# Nanobody substitutions against a Campylobacter CDC27 family protein

The target is a CDC27 family protein from Campylobacter: MKVDKNSLEEKFYASNDILYSLKLAQNAYDNRRYDEAIKWALISNEIDKDSAKSWIIFAKANYKKGNKQDALIALENFNSRVSNPEVIATIKQMKNGDLR

The starting nanobody, numbered sequentially along its chain, is: QVQLQESGGGSVQAGGSLRLSCVASGSNSYIYRMDWYRQAPGKQRELVAGIALDRRTKYGDFVKGRFTISRDNAKNTVYLQMDSLKPEDTAVYYCAASVLNSRGEWDDYWGHGTQVTVSS

The two are predicted to dock like this:
């Protein structure tokens, strides 16, 4: 299902709800717009500093940009504070070269 | 590493206007927040204005609508439009940036400052 990013942006600016900024980040990532994904993940991190979804998108986008070691460090640091199965799986995917 | 360079300072008479610029350069283009601070001799550094990536702004109480912060993400630049300047606005103005690096670490960077002098 394709996401209307203009509608999501309007909803985000009307509400400041992390739901919309996370959807924008994921949409950008899925469309290989990694800089945009990082921007929306940064916005989401300010709303909820402990969001696993936000940190995963941030790290995956940086990984895809070639910052692979930094992406691993970011997720390992997050996982040391809050153990999360999706973060752990993402770390394994990065280490194995299987990251989608 | 991010480097910040302020410009646009100078001397102006009371009631005048100045536009300060801060250009960010370096390997990290994801500057989340950019703030302007000022410091007069013998005084503590104080917030003038700040702008976040989501464009939310904040202003020091003394600004009272006289200053406007804005950002141009294409140029990695933030601006401070200073109108209705008063002699008490005389200070060194510093640009500061909060950056989330690709390791997920927050770093703060400061410019060297630009002098603003407002004569009565």
């Amino acid at each position: 299902m394709k996401v209307d990013k203009n509608s999501l942006e309007e909803k985000f600016y009307a509400s400041n709800d992390i739901l919309y900024s996370l959807k924008l980040a994921q949409n950008a990532y899925d469309n290989r717009r990694y800089d945009e994904a990082i921007k929306w993940a940064l916005i989401s991190n300010e709303i909820d500093k402990d969001s696993a979804k936000s940190w995963i998108i941030f790290a995956k986008a940086n990984y895809k940009k070639g910052n692979k070691q930094d992406a691993l460090i970011a997720l390992e640091n997050f996982n040391s504070r809050v153990s999360n199965p999706e973060v752990i799986a993402t770390i394994k995917q990065m280490k194995n070269g299987d990251l989608r | 590493q991010v480097q910040l360079q302020e410009s646009g300072g100078g001397s102006v008479q009371a009631g005048g206007s100045l536009r300060l610029s801060c250009v960010a350069s370096g390997s990290n283009s994801y500057i989340y927040r950019m703030d302007w601070y000022r410091q007069a001799p013998g005084k503590q550094r104080e917030l003038v204005a700040g702008i976040a990536l989501d464009r939310r702004t904040k202003y020091g109480d003394f600004v009272k609508g006289r200053f406007t912060i804005s950002r141009d993400n294409a140029k990695n630049t933030v601006y401070l439009q200073m109108d209705s300047l008063k002699p008490e606005d005389t200070a060194v103005y510093y640009c500061a940036a909060s950056v989330l690096n690709s390791r997920g670490e927050w770093d703060d960077y400061w410019g060297h400052g630009t002098q603003v002098t407002v004569s009565s």

Every structure and outcome here comes from computational prediction, and none from an assay.

## 1. L53E and S102N: keep or toss, going by predicted binding?

Toss; predicted binding is far worse than for the parent sequence, meaning the best design so far. In the parent, CDR2's L53 rests on target K39, L42 and I43, while CDR3's S102 touches target N67 and hydrogen-bonds to D70. The variant cannot be placed reliably. A charge on that largely hydrophobic patch may be costly, but either substitution could be responsible.

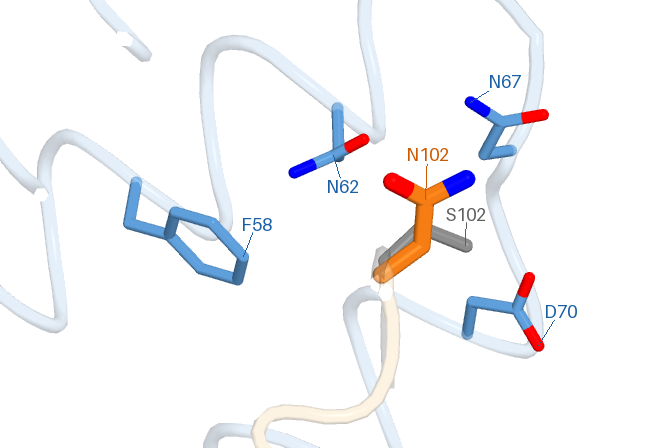
S102N near target F58, N62, N67 and D70, with the old side chain gray, the new one orange and target residues blue. Dashes in these pictures mark polar contacts in a single prediction; the text counts only contacts that most of the models share.

## 2. Is the R56P, G104A variant predicted to bind more tightly than the parent sequence?

No, far less tightly. CDR2's R56 grazes target N16, and CDR3's G104 lies just against target W55, F58 and A74. No dependable complex emerges after the change. Proline restricts the backbone and alanine adds bulk, so either might disturb its loop.

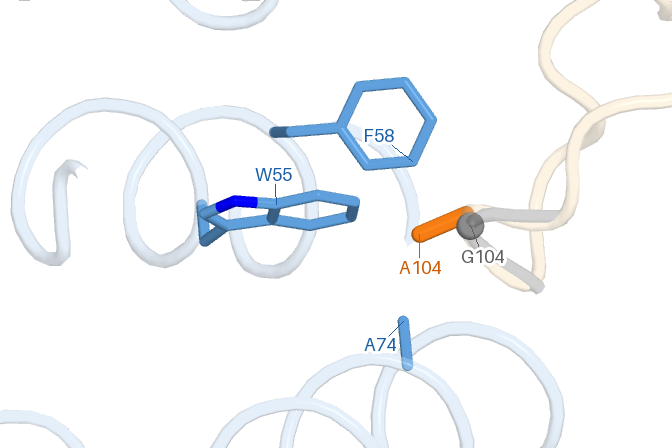
G104A beside target W55, F58 and A74.

## 3. Following Y32F and G104N, how does predicted binding compare with the parent sequence?

It is worse. CDR1's Y32, which lies against target E46, loses its hydroxyl, while CDR3's G104 gains a polar side chain near the target's aromatic rings. The variant's placement is uncertain, and the two effects cannot be separated.

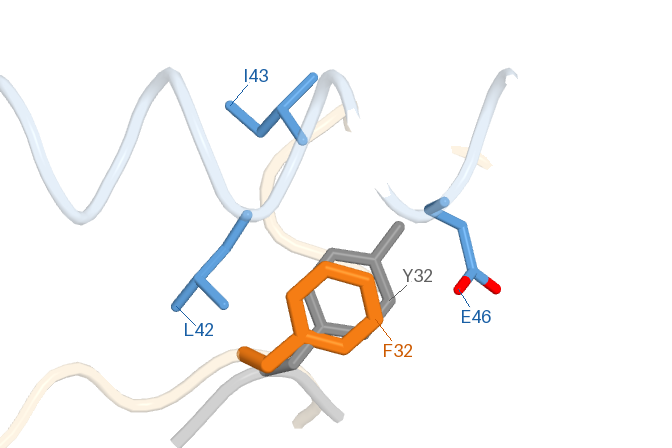
Y32F with target L42, I43 and E46.

## 4. Y30R and Y32R: keep or toss, going by predicted binding?

Toss; modelled binding drops sharply, leaving no trustworthy arrangement. In the parent's CDR1, Y30 covers target I38 and L42 and hydrogen-bonds to K65, while Y32 meets target E46. Arginine at 30 may suit the hydrophobic surface and nearby lysine poorly, though it is not tested alone.

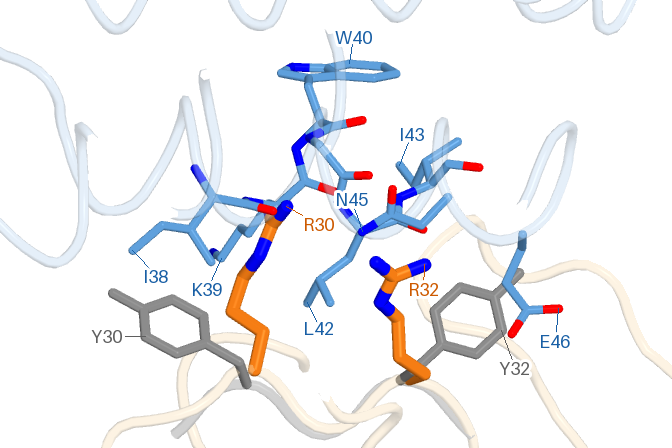
Y30R and Y32R, overlaid on the earlier design's pose, near target I38, K39, L42 and E46.

## 5. Is the L53Q, D54R variant predicted to bind more tightly than the parent sequence?

No, much less tightly. Both CDR2 residues originally touch target I43, and L53 also reaches K39 and L42. The variant finds no convincing fit. Making 53 polar could weaken that packing, and reversing the charge at 54 may add to the cost.

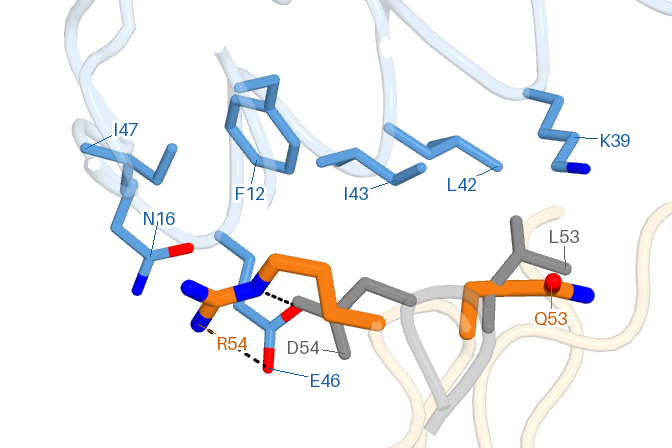
L53Q and D54R among target F12, N16, K39, L42 and I43.

## 6. Following L53G and D54E, how does predicted binding compare with the parent sequence?

It is far worse, and the binder's position becomes unclear. Glycine removes the CDR2 side chain covering target K39, L42 and I43, while glutamate lengthens the acid beside I43. The losses so far suggest that 53 needs a hydrophobic side chain, although each involves another substitution.

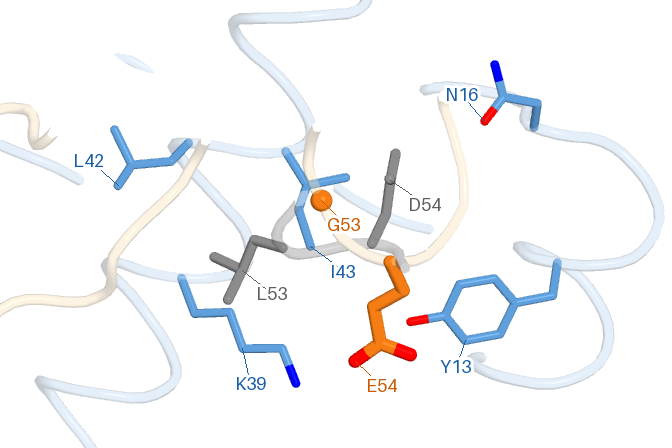
L53G and D54E near target Y13, N16, K39, L42 and I43.

## 7. Y32K: keep or toss, going by predicted binding?

Either; predicted binding is about the same, and the parent sequence stays. Like the tyrosine, this CDR1 lysine lies against target E46, and it adds a salt bridge there and a hydrogen bond to target N45. It also approaches target K49, whose like charge may cancel the benefit.

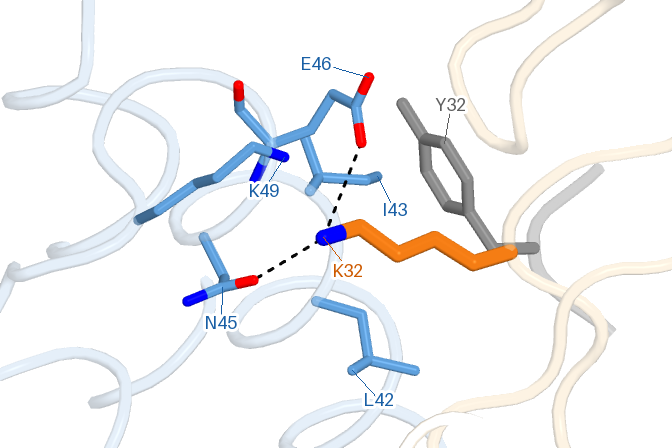
Y32K with target L42, I43, N45, E46 and K49.

## 8. Is the D107N variant predicted to bind more tightly than the parent sequence?

Yes, more tightly, and D107N is carried forward. Neither side chain at this CDR3 position makes lasting contact with the target. Elsewhere, binder Y30 gains packing on target F58, and binder W106 on target L42. Removing the charge may let the loops settle differently, an indirect effect.

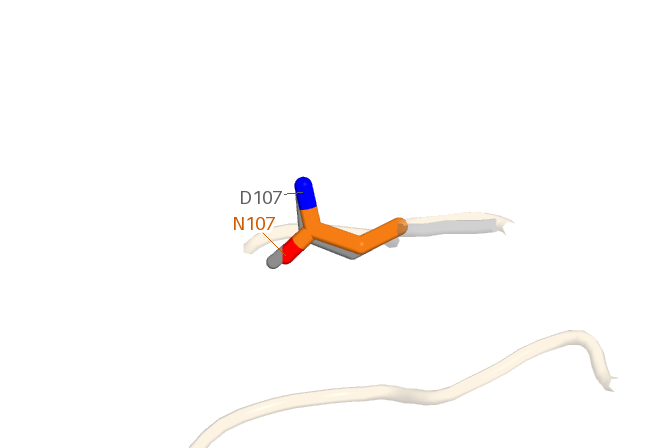
D107N, with no target residue close enough to draw.

## 9. Following G104I, how does predicted binding compare with the parent sequence?

It is far worse. CDR3's glycine only brushes target W55, F58 and A74, and with isoleucine no reliable complex forms in the model. Although these neighbours are hydrophobic, there may be no room for a side chain, or the loop may need glycine's flexibility.

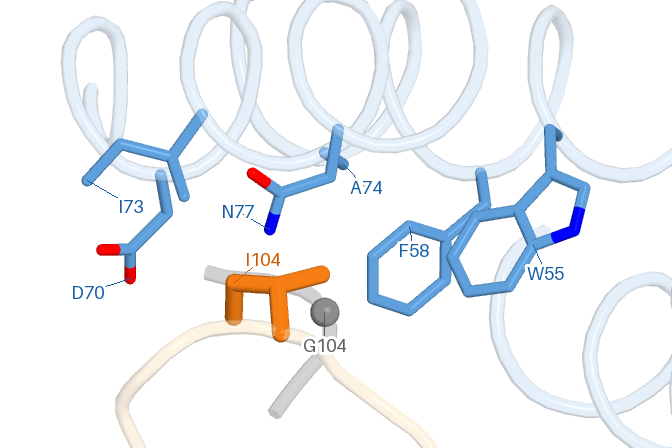
G104I among target W55, F58, D70, I73, A74 and N77.

## 10. Y30I: keep or toss, going by predicted binding?

Toss; binding is predicted to weaken. In the parent sequence, CDR1's Y30 packs against target I38 and F58 and hydrogen-bonds to N62 and K65. Isoleucine touches target D35, I38, K39 and L42 instead, and binder S102 picks up target N62. Losing the ring's contact with F58 and the hydrogen bonds probably outweighs these additions.

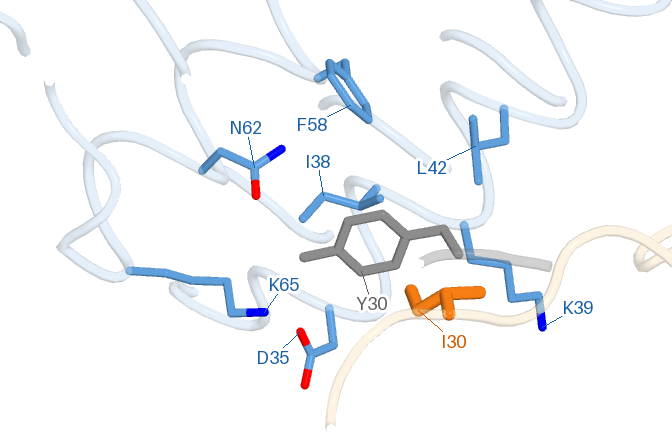
Y30I with target D35, I38, K39, L42, F58, N62 and K65.

## 11. Is the N28I, Y32D variant predicted to bind more tightly than the parent sequence?

No, far less tightly, and without a well-defined pose. In CDR1, N28 skims target N67, while Y32 rests on target L42 and E46. Aspartate may repel E46, which would fit lysine being tolerated here, but N28I could contribute too.

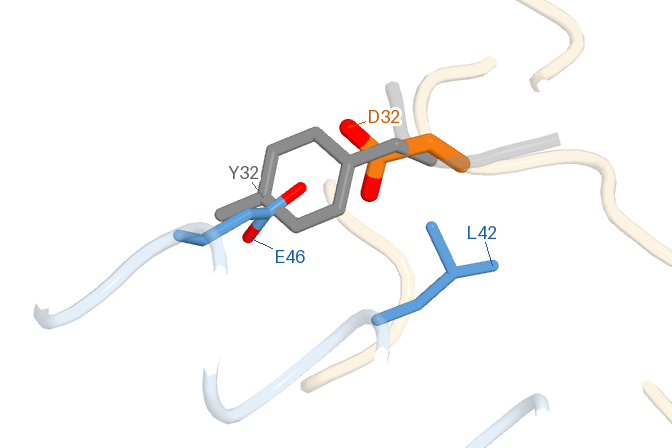
Y32D beside target L42 and E46.

## 12. Following Y30R and I31L, how does predicted binding compare with the parent sequence?

It is much worse, with no credible placement. CDR1 loses the tyrosine that engages target I38, F58, N62 and K65, whereas I31 has only a glancing contact with target L42. Given step 10, Y30R is the likelier cause, though it is not isolated.

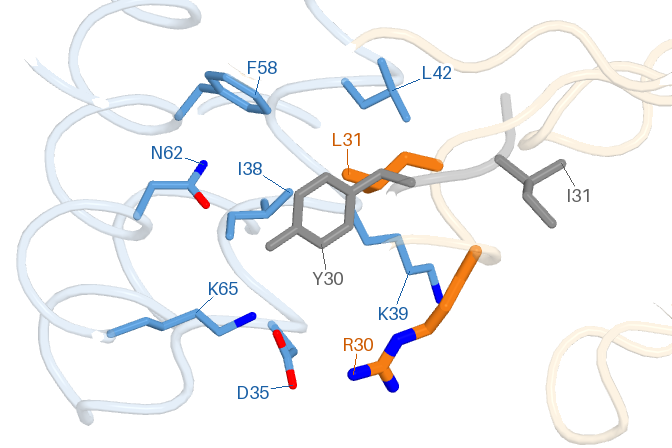
Y30R and I31L, overlaid on the earlier design's pose, near target I38, L42, F58, N62 and K65.

## 13. L53V and N101S: keep or toss, going by predicted binding?

Keep both; predicted binding improves. CDR2's valine holds on to target K39 and I43 but gives up L42, and CDR3's position 101 grazes target F58 before and after. Binder Y30 gains packing on target N62, binder D54 moves from target F12 to Y13, and binder R55 leaves Y13. A smaller hydrophobic residue may let CDR2 seat better, but the credit belongs to the pair.

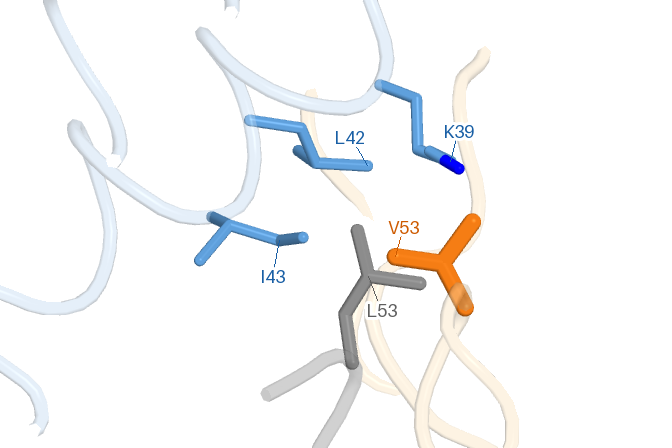
L53V against target K39, L42 and I43.

## 14. Is the R103Y variant predicted to bind more tightly than the parent sequence?

No, about as tightly, so R103 stays. At this CDR3 position, tyrosine preserves the packing on target D70 and I73 but loses the salt bridge to D70. The ring may compensate, or the charge pair may add little.

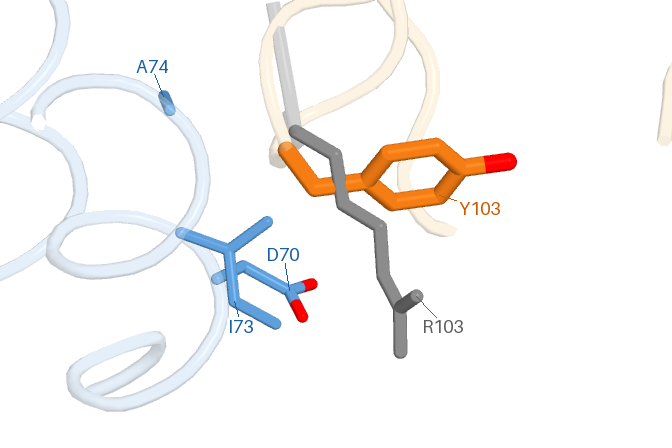
R103Y with target D70, I73 and A74.

## 15. Following S102T and D108G, how does predicted binding compare with the parent sequence?

It is better, and both CDR3 substitutions are carried forward. Threonine retains serine's packing and hydrogen bond with target D70, while position 108 has no persistent target contact in either form. Binder W106 shifts from target L42 to W55. The loop may be rearranging, but the contacts do not show which substitution helps.

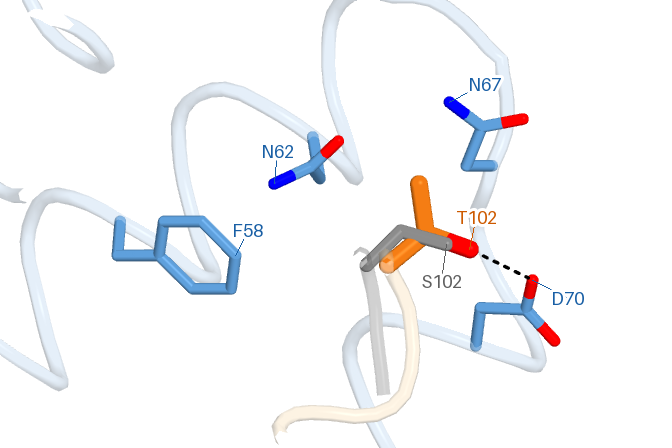
S102T near target F58, N62, N67 and D70.

## 16. V53L and T102P: keep or toss, going by predicted binding?

Toss; modelled binding worsens. Leucine in CDR2 regains target L42, while proline in CDR3 still touches target D70 but cannot donate a hydrogen bond. Binder Y30 and D54 lose their hydrogen bonds to target K65 and Y13, respectively, and binder Y32 leaves target L42. Either substitution could cause this wider shift.

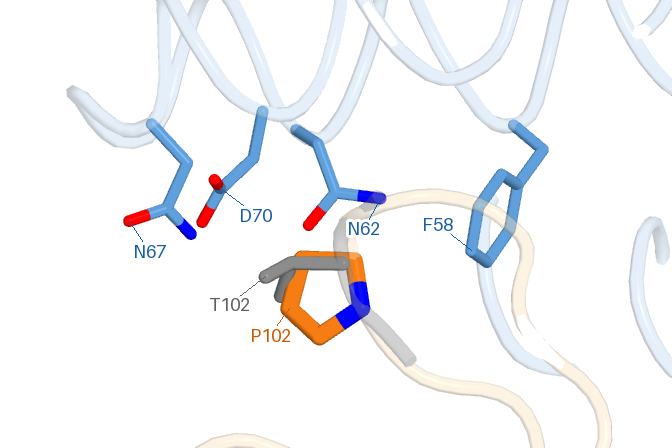
T102P near target F58, N62, N67 and D70.

## 17. Is the D54Y variant predicted to bind more tightly than the parent sequence?

No, less tightly. CDR2's aspartate hydrogen-bonds to target Y13 and packs against Y13 and I43, whereas tyrosine keeps only I43. Binder R56 also loses Y13, and binder Y30 loses its bond to target K65. A short hydrogen-bond acceptor appears to fit better than a bulky ring.

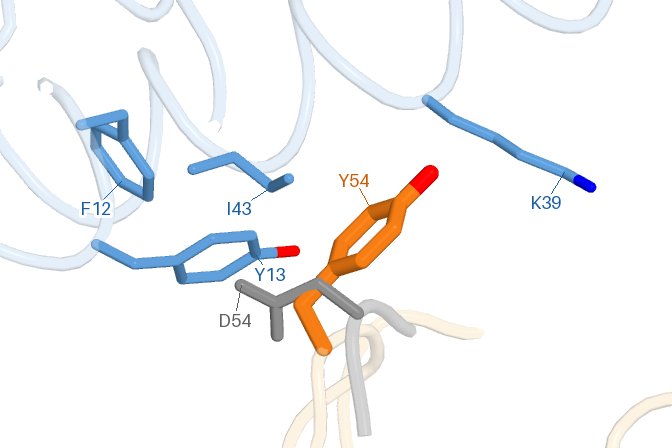
D54Y with target F12, Y13, K39 and I43.

## 18. Following R56Y and S101T, how does predicted binding compare with the parent sequence?

It is worse. CDR2's R56 lies along target F12 and Y13 and hydrogen-bonds to N16, but tyrosine holds no stable contact, and binder D54 loses Y13 as well. CDR3's threonine grazes target F58 just as serine does. This points toward R56Y without isolating it.

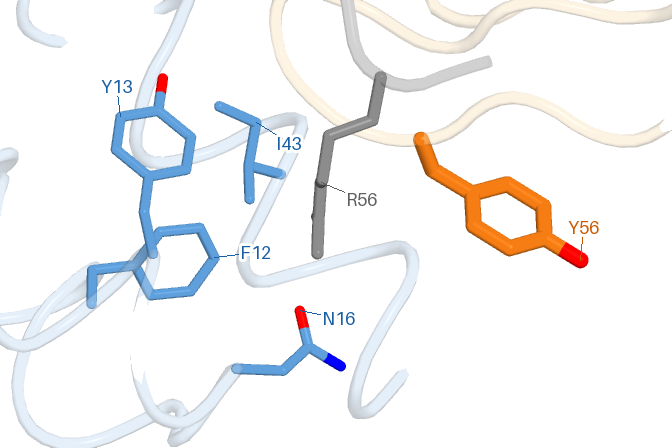
R56Y near target F12, Y13, N16 and I43.

## 19. G104S: keep or toss, going by predicted binding?

Toss; predicted binding falls steeply. CDR3's glycine only skims target W55, F58 and A74, while serine presses on W55 and A74. Closer contact brings no benefit here. Every replacement tried at 104 is in a losing variant, suggesting a need for glycine's small size or backbone freedom.

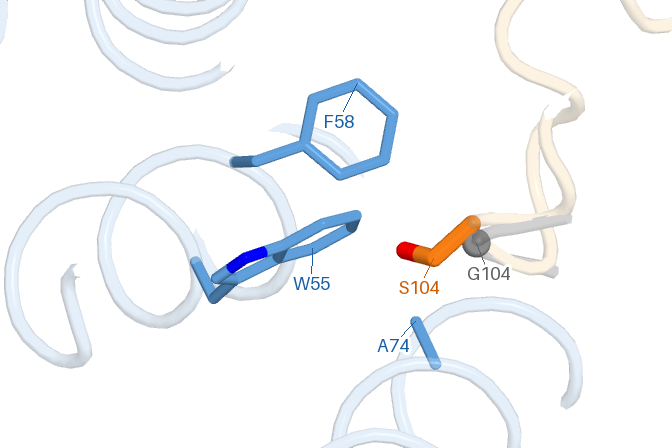
G104S beside target W55, F58 and A74.

## What does this target want from a binder?

The best design comes from step 15 and carries L53V, N101S, S102T, D107N and D108G. It has a confidently modelled interface and far better predicted binding than the start.

Its sequence is: QVQLQESGGGSVQAGGSLRLSCVASGSNSYIYRMDWYRQAPGKQRELVAGIAVDRRTKYGDFVKGRFTISRDNAKNTVYLQMDSLKPEDTAVYYCAASVLSTRGEWNGYWGHGTQVTVSS

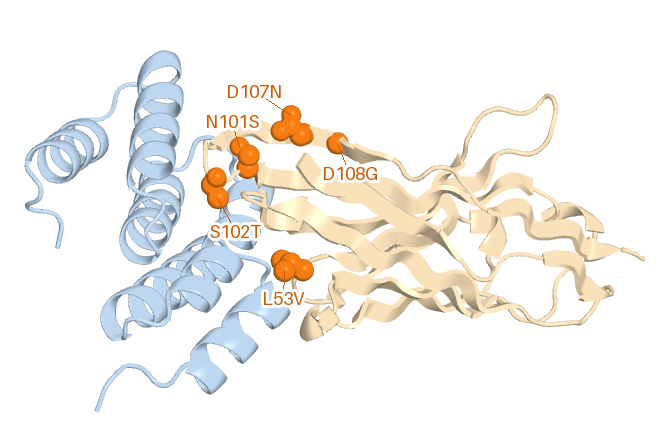
The final complex, with the target pale blue, the binder pale orange and side chains differing from the start as orange spheres.

In CDR1, the predictions favor tyrosine at 30, packing on target I38, L42, F58 and N62 and hydrogen-bonding to N62 and K65. Position 32 accepts tyrosine or lysine beside target E46, which also forms a salt bridge with binder R33.

In CDR2, they favor a compact hydrophobic residue at 53 against target K39 and I43, aspartate at 54 for target Y13, and arginine at 56 for target F12, Y13 and N16.

In CDR3, the favored design places L100 on target L42, W55 and F58, and W106 on target N45, K49 and W55, though neither is varied. It has a small hydroxyl side chain at 102 for target D70, glycine at 104, and no acid at 107 or 108. Position 103 can cover target D70 and I73 with arginine or tyrosine.

The predictions argue most directly against any side chain at 104, isoleucine at 30 and tyrosine at 54. Paired substitutions also caution against a polar residue or glycine at 53, arginine at 30, an acid at 32 and proline at 56 or 102.